Engineer: The target is a SirA family protein from Shewanella: MTFIDLTHYRCPLALVKLKMALKQLPSGDVLRVQLKDSGSRQDVPRFLEKANWQYVEIQNDAEILVLSITRGD

The starting binder is a nanobody, numbered sequentially along its chain: ELQLVESGGGLVQAGGSLTVSCAASGRTLSIYNQGWSRQAPGKERELVAVIFRNGIIDYADTVKGRFTISRDNAKNTLYLQMNSLKPEDTAMYYCAAQGFRSDRKAYWGQGTQVTVSG

Modelled complex:
């Protein structure tokens, strides 16, 4: 399992960093990401759905969004 | 329609073990990402464990090593084995199933209470 903290970044940089981490993610592995910026919290899930990544929300409150992400079918 | 019913909650002493179950009906549970979430009084709901449709499993850090998620596709049932229970594990435990891709509708059970006494 790989972890990336993106709470200090805003889009587009947060999404760029996420895409780089996903590119490195081995098949059968999970990437956990933390997001704070409201733009990133909207853009990241939208990207994941369009790019056919599977994800679930581990935590979603006013301060933080935490996602668990794995490759799609 | 997919329906989820949790069972197996109860009162347990700290350090003890408990298994909660989630029986699914209406549709096959294995076509969903499946998981357990919990909500303690005054706190927000948090994901405890997930088993993705492709079989990959993830756990919240607070339960890793103590909890085990599993499923029995023949019985259309999801399980959470909870070991080394602590008072802070006290919560209502919810079974969840979520579709993926274009339809990410989430299905939730009504919950089963787990209470851990010190």

Where do they meet?

Analyst: Mainly where the binder's CDR2 lies across the target strands carrying V30, R32, Q54 to I58, S68 and T70. All structures and outcomes here are computed, not measured.

Engineer: Round one is Y59F in CDR2, where the tyrosine's backbone hydrogen-bonds to target R32. Keep or toss?

Analyst: Either. Predicted binding is about the same, so the starting design remains our baseline. F59 has no steady target contact and binder D58 loses its hydrogen bond to target S68, while binder N54 gains one to the target's R71 backbone. These changes may offset each other.

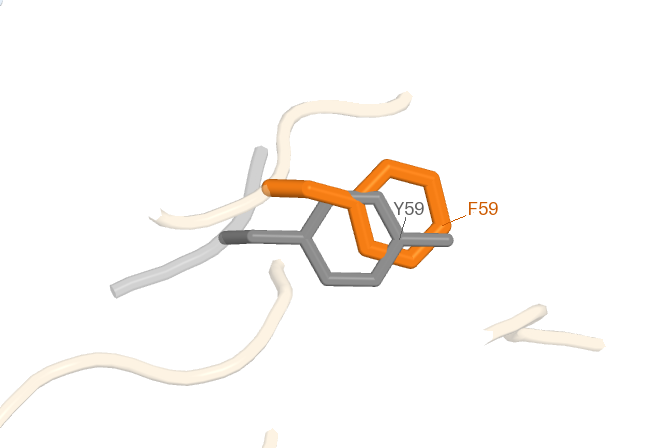
Y59F, with the old side chain gray and the new one orange; target residues, blue in close-ups, are too distant to appear here. Here and below, any dashes link polar atoms that lie close in one sampled model; the text goes by what most predictions agree on, which may be fewer bonds.

Engineer: I56 in CDR2 rests against target G28 and T70. R104 in CDR3 touches target Y55 and salt-bridges to E49. Do I56A and R104S make a better binder?

Analyst: Yes, by prediction, and both enter the baseline. A56 still touches target G28, while S104 has no steady partner. Binder N54 gains hydrogen bonds to target T70 and R71, and binder E44 no longer sits near the like-charged target D61. That may outweigh the salt bridges lost from binder R104 and R53, though neither mutation can be credited alone.

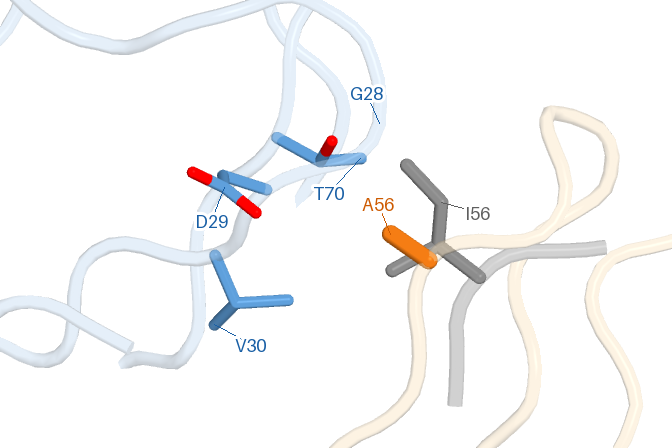
I56A beside target G28, D29, V30 and T70.

Engineer: D58 in CDR2 touches target V30, salt-bridges to R32 and hydrogen-bonds to S68. Does D58Y gain or lose affinity?

Analyst: It loses a great deal of predicted affinity, and no reliable bound arrangement emerges. A bulky, neutral ring probably cannot replace a small carboxylate beside the target's arginine.

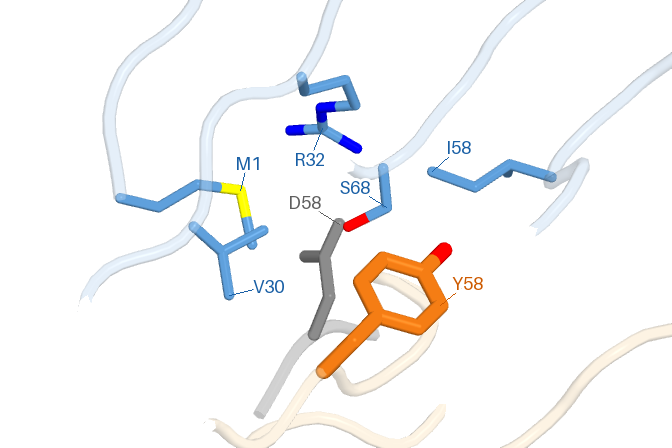
D58Y among target V30, R32, I58 and S68.

Engineer: In CDR2, F52 lies against target V30, Q54, Y55, V56, S68 and T70, while binder N54 hydrogen-bonds to target T70 and R71. Would F52H with N54L outcompete the baseline?

Analyst: No, it is expected to lose. Its placement is uncertain, but histidine makes a broad packing contact more polar, and leucine's side chain cannot hydrogen-bond. Either could be responsible.

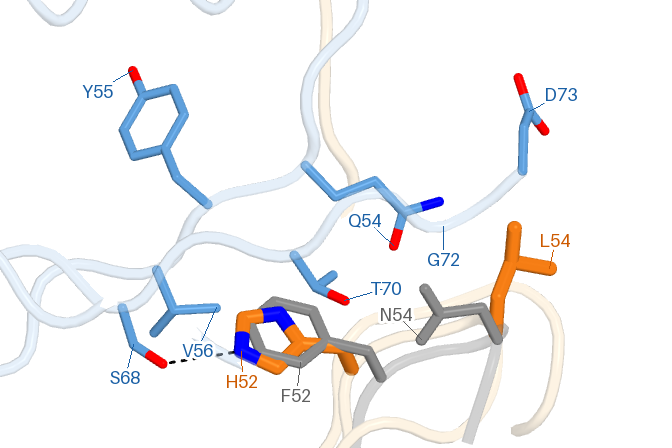
F52H and N54L near target Q54, Y55, V56, S68 and T70.

Engineer: N33 in CDR1 hydrogen-bonds to target Q54. N33I: keep or toss?

Analyst: Keep; predicted binding improves greatly, and I33 joins the baseline. It packs against target Q54. Binder R53 gains a backbone hydrogen bond to that glutamine and a salt bridge to target D73, while binder R101 bonds to target N52. Nonpolar packing here may seat the neighboring loops better.

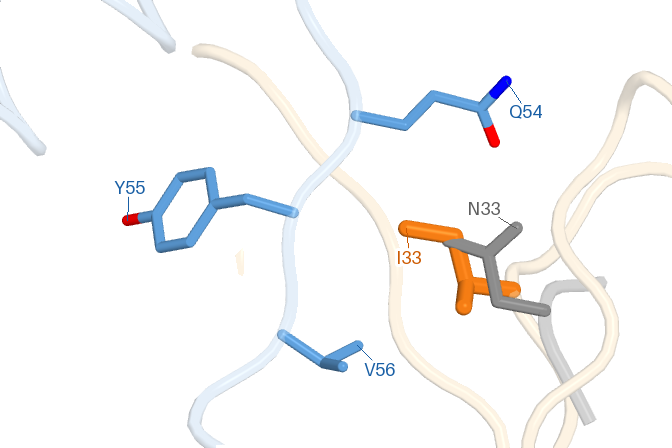
N33I beside target Q54, Y55 and V56.

Engineer: With I33 resting on target Q54, does I33M make a better binder?

Analyst: No, a worse one in the prediction. Methionine touches the same residue, so the contacts don't explain it. Perhaps the stiffer, branched isoleucine fits more snugly.

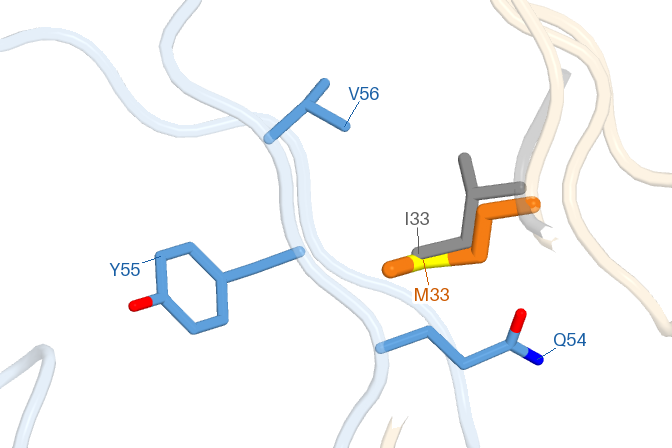
I33M beside target Q54, Y55 and V56.

Engineer: D58L replaces the aspartate that meets target V30, R32 and S68. Tell me whether it gains or loses affinity.

Analyst: Computed affinity falls sharply. Leucine only grazes the target, and binder Y59 loses its backbone bond to target R32. Leucine is close to aspartate in shape, which points to the missing charge and hydrogen bonding.

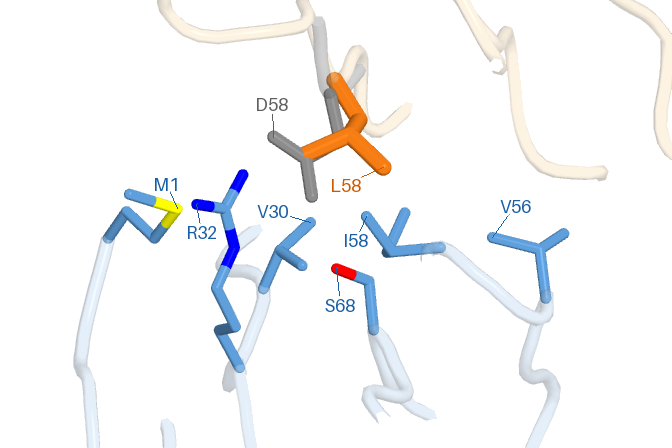
D58L among target V30, R32, V56, I58 and S68.

Engineer: R101 in CDR3 touches and hydrogen-bonds to target N52. Would R101G outcompete the baseline?

Analyst: Plausibly not; they are predicted to be evenly matched, and R101 stays. Glycine merely brushes target E49, N52 and W53, suggesting the arginine's contact adds little.

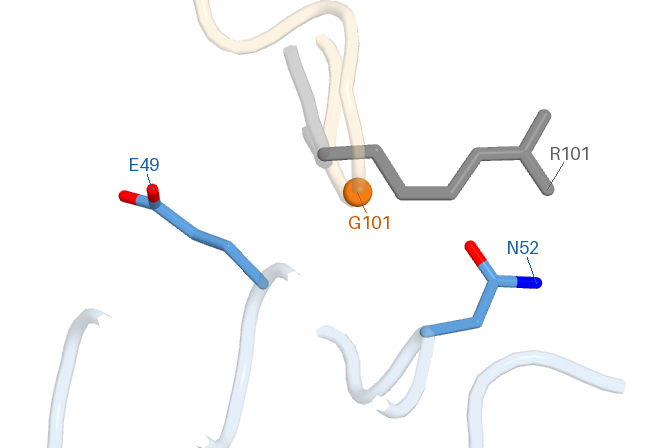
R101G near target E49 and N52.

Engineer: F52L with R101Y changes the ring spanning the target's strands and the arginine at target N52. Keep or toss?

Analyst: Toss; modelled binding is far worse, with no dependable pose. Losing the broad aromatic surface is a plausible cause, but this round cannot separate that from adding the tyrosine.

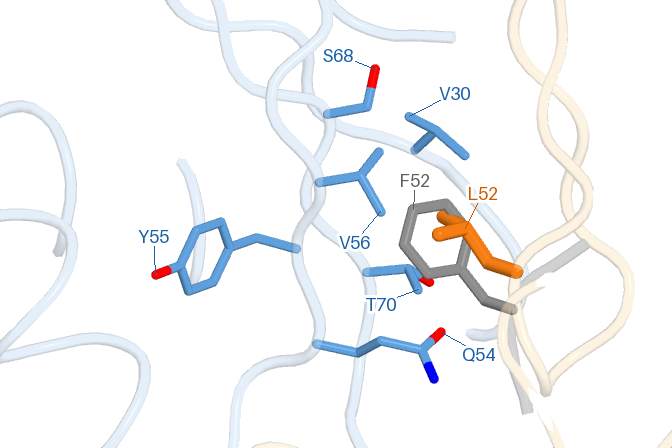
F52L over target V30, Q54, Y55, V56, S68 and T70.

Engineer: R53 in CDR2 and F100 in CDR3 both touch target Q54, and the arginine salt-bridges to target D73. Do R53G and F100I improve the binder?

Analyst: No, it is predicted to be much worse. G53 keeps only the backbone bond to target Q54, which I100 still touches. Glycine may loosen CDR2, or isoleucine may fill the space less well than phenylalanine.

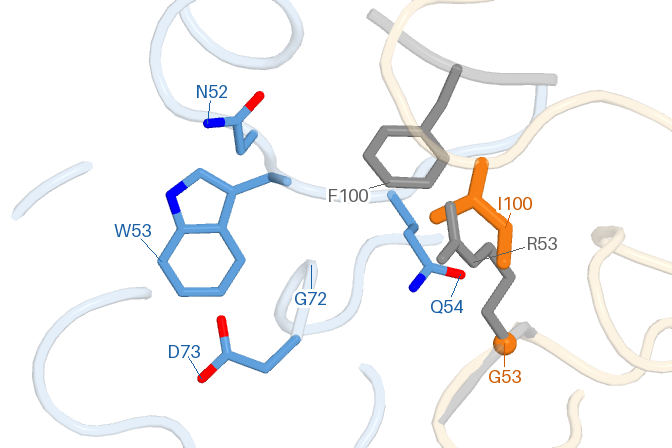
R53G and F100I near target N52, Q54, G72 and D73.

Engineer: V50 in CDR2 contacts target V56, and binder D58 pairs with target R32. Does V50I with D58H gain or lose affinity?

Analyst: It loses heavily in predicted affinity. I50 still meets target V56, but H58 trades the salt bridge and hydrogen bond for contact with target I58. That fits the earlier aspartate replacements, although V50I may contribute.

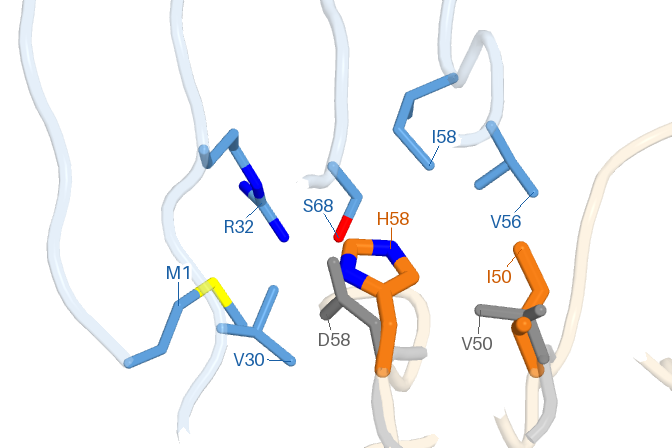
V50I and D58H among target V30, R32, V56, I58 and S68.

Engineer: F52N alone removes the ring lying on target V56, T70 and their neighbors. Would it outcompete the baseline?

Analyst: No, it is expected to lose by a wide margin. No convincing complex appears; a small polar amide probably cannot cover that surface.

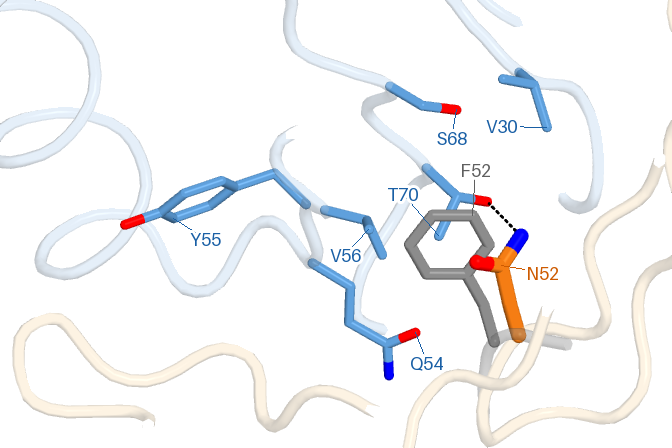
F52N over target V30, Q54, Y55, V56, S68 and T70.

Engineer: Binder R53 has its backbone bond to target Q54 and its salt bridge to target D73. R53T: keep or toss?

Analyst: Keep; computed binding improves, and T53 enters the baseline. The salt bridge goes, but threonine retains the packing and backbone bond at target Q54 and adds a side-chain hydrogen bond to it. That short polar contact may be worth more than a flexible charge pair.

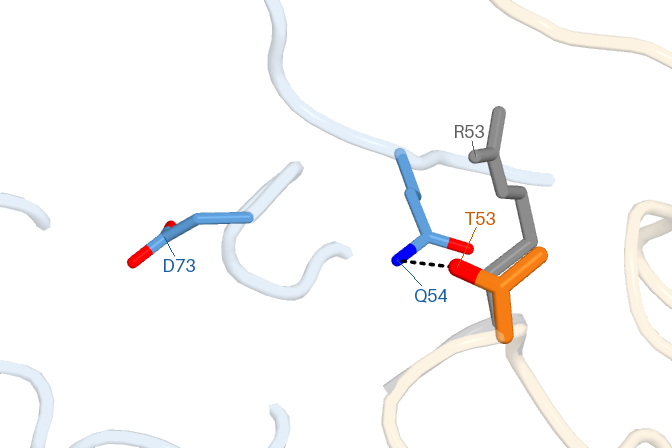
R53T beside target Q54 and D73.

Engineer: On this baseline, F52 covers target Q54, Y55, V56, S68 and T70. Does F52V make a better binder?

Analyst: No, a far worse one by prediction, and it cannot be placed with confidence. Valine is nonpolar but short, so hydrophobicity without reach seems insufficient.

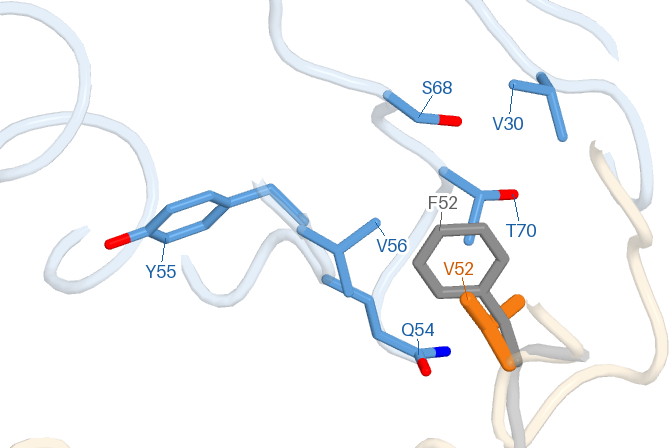
F52V, laid onto the earlier design's pose, near target Q54, Y55, V56, S68 and T70.

Engineer: Binder A56 touches target G28 and T70, and Q98 in CDR3 hydrogen-bonds to the target's Y55 backbone. Does A56F with Q98S gain or lose affinity?

Analyst: Predicted affinity drops steeply. F56 touches only target G28, S98 has no lasting contact, and binder N54 loses its bond to target R71. The ring may crowd CDR2, serine may be too short, or both.

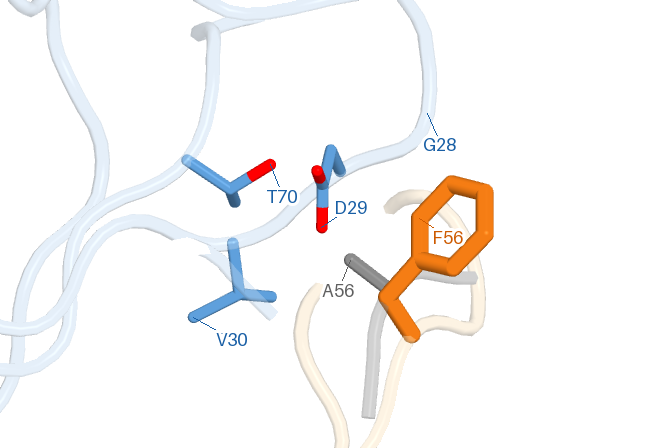
A56F beside target G28, D29, V30 and T70.

Engineer: F52N comes up again, now alongside T53, replacing the same ring across the target's strands. Would it outcompete the baseline?

Analyst: No, it is again predicted to fall far behind, without a trustworthy pose. The threonine's extra bond apparently cannot make up for the ring.

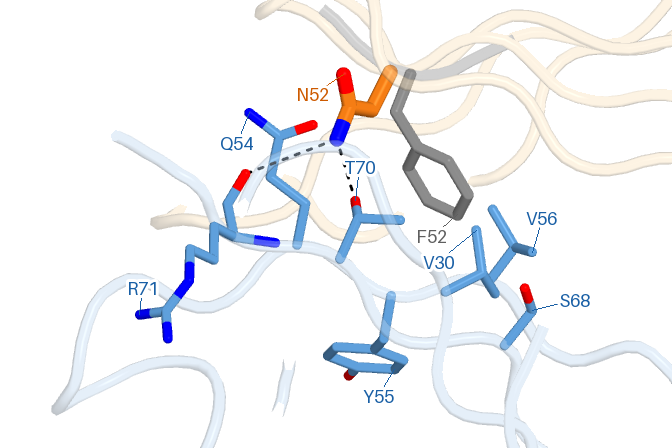
F52N near target Q54, Y55, V56, S68, T70 and R71.

Engineer: Binder N54 hydrogen-bonds to target T70 and the R71 backbone. N54Y: keep or toss?

Analyst: Toss; modelled binding worsens. Tyrosine leans on target G72 and D73 instead, which probably does not repay the lost hydrogen bonds.

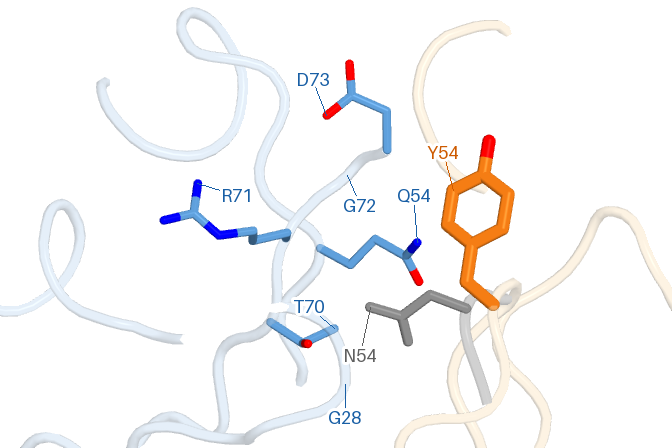
N54Y near target T70, R71, G72 and D73.

Engineer: Which design comes out best overall?

Analyst: The one carrying N33I, R53T, I56A and R104S, predicted to bind far better than the start, with a confidently modelled interface: ELQLVESGGGLVQAGGSLTVSCAASGRTLSIYIQGWSRQAPGKERELVAVIFTNGAIDYADTVKGRFTISRDNAKNTLYLQMNSLKPEDTAMYYCAAQGFRSDSKAYWGQGTQVTVSG

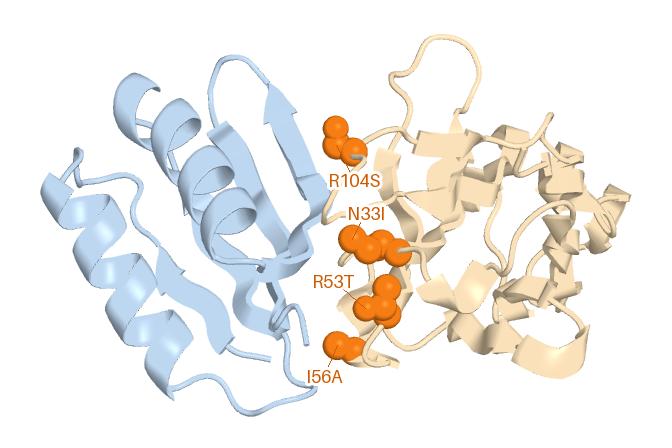
The final complex, with the target pale blue, the binder pale orange and side chains that differ from the start as orange spheres.

Engineer: So what does this target want from a binder?

Analyst: The predictions favor two CDR2 anchors: phenylalanine at 52, spread across the target's strands, and aspartate at 58, paired with target R32 and S68. Around target Q54, they prefer a branched nonpolar isoleucine at binder position 33 and a short, hydrogen-bonding threonine at 53. Asparagine at binder position 54 suits target T70 and R71.

A small residue at binder position 56, glutamine at 98 and serine at 104 are supported only by paired mutations, while the arginine at 101 looks dispensable. The predictions argue against shrinking the binder's F52 or making it polar, removing the charge of D58, or exchanging the hydrogen bonds of N54 for bulk.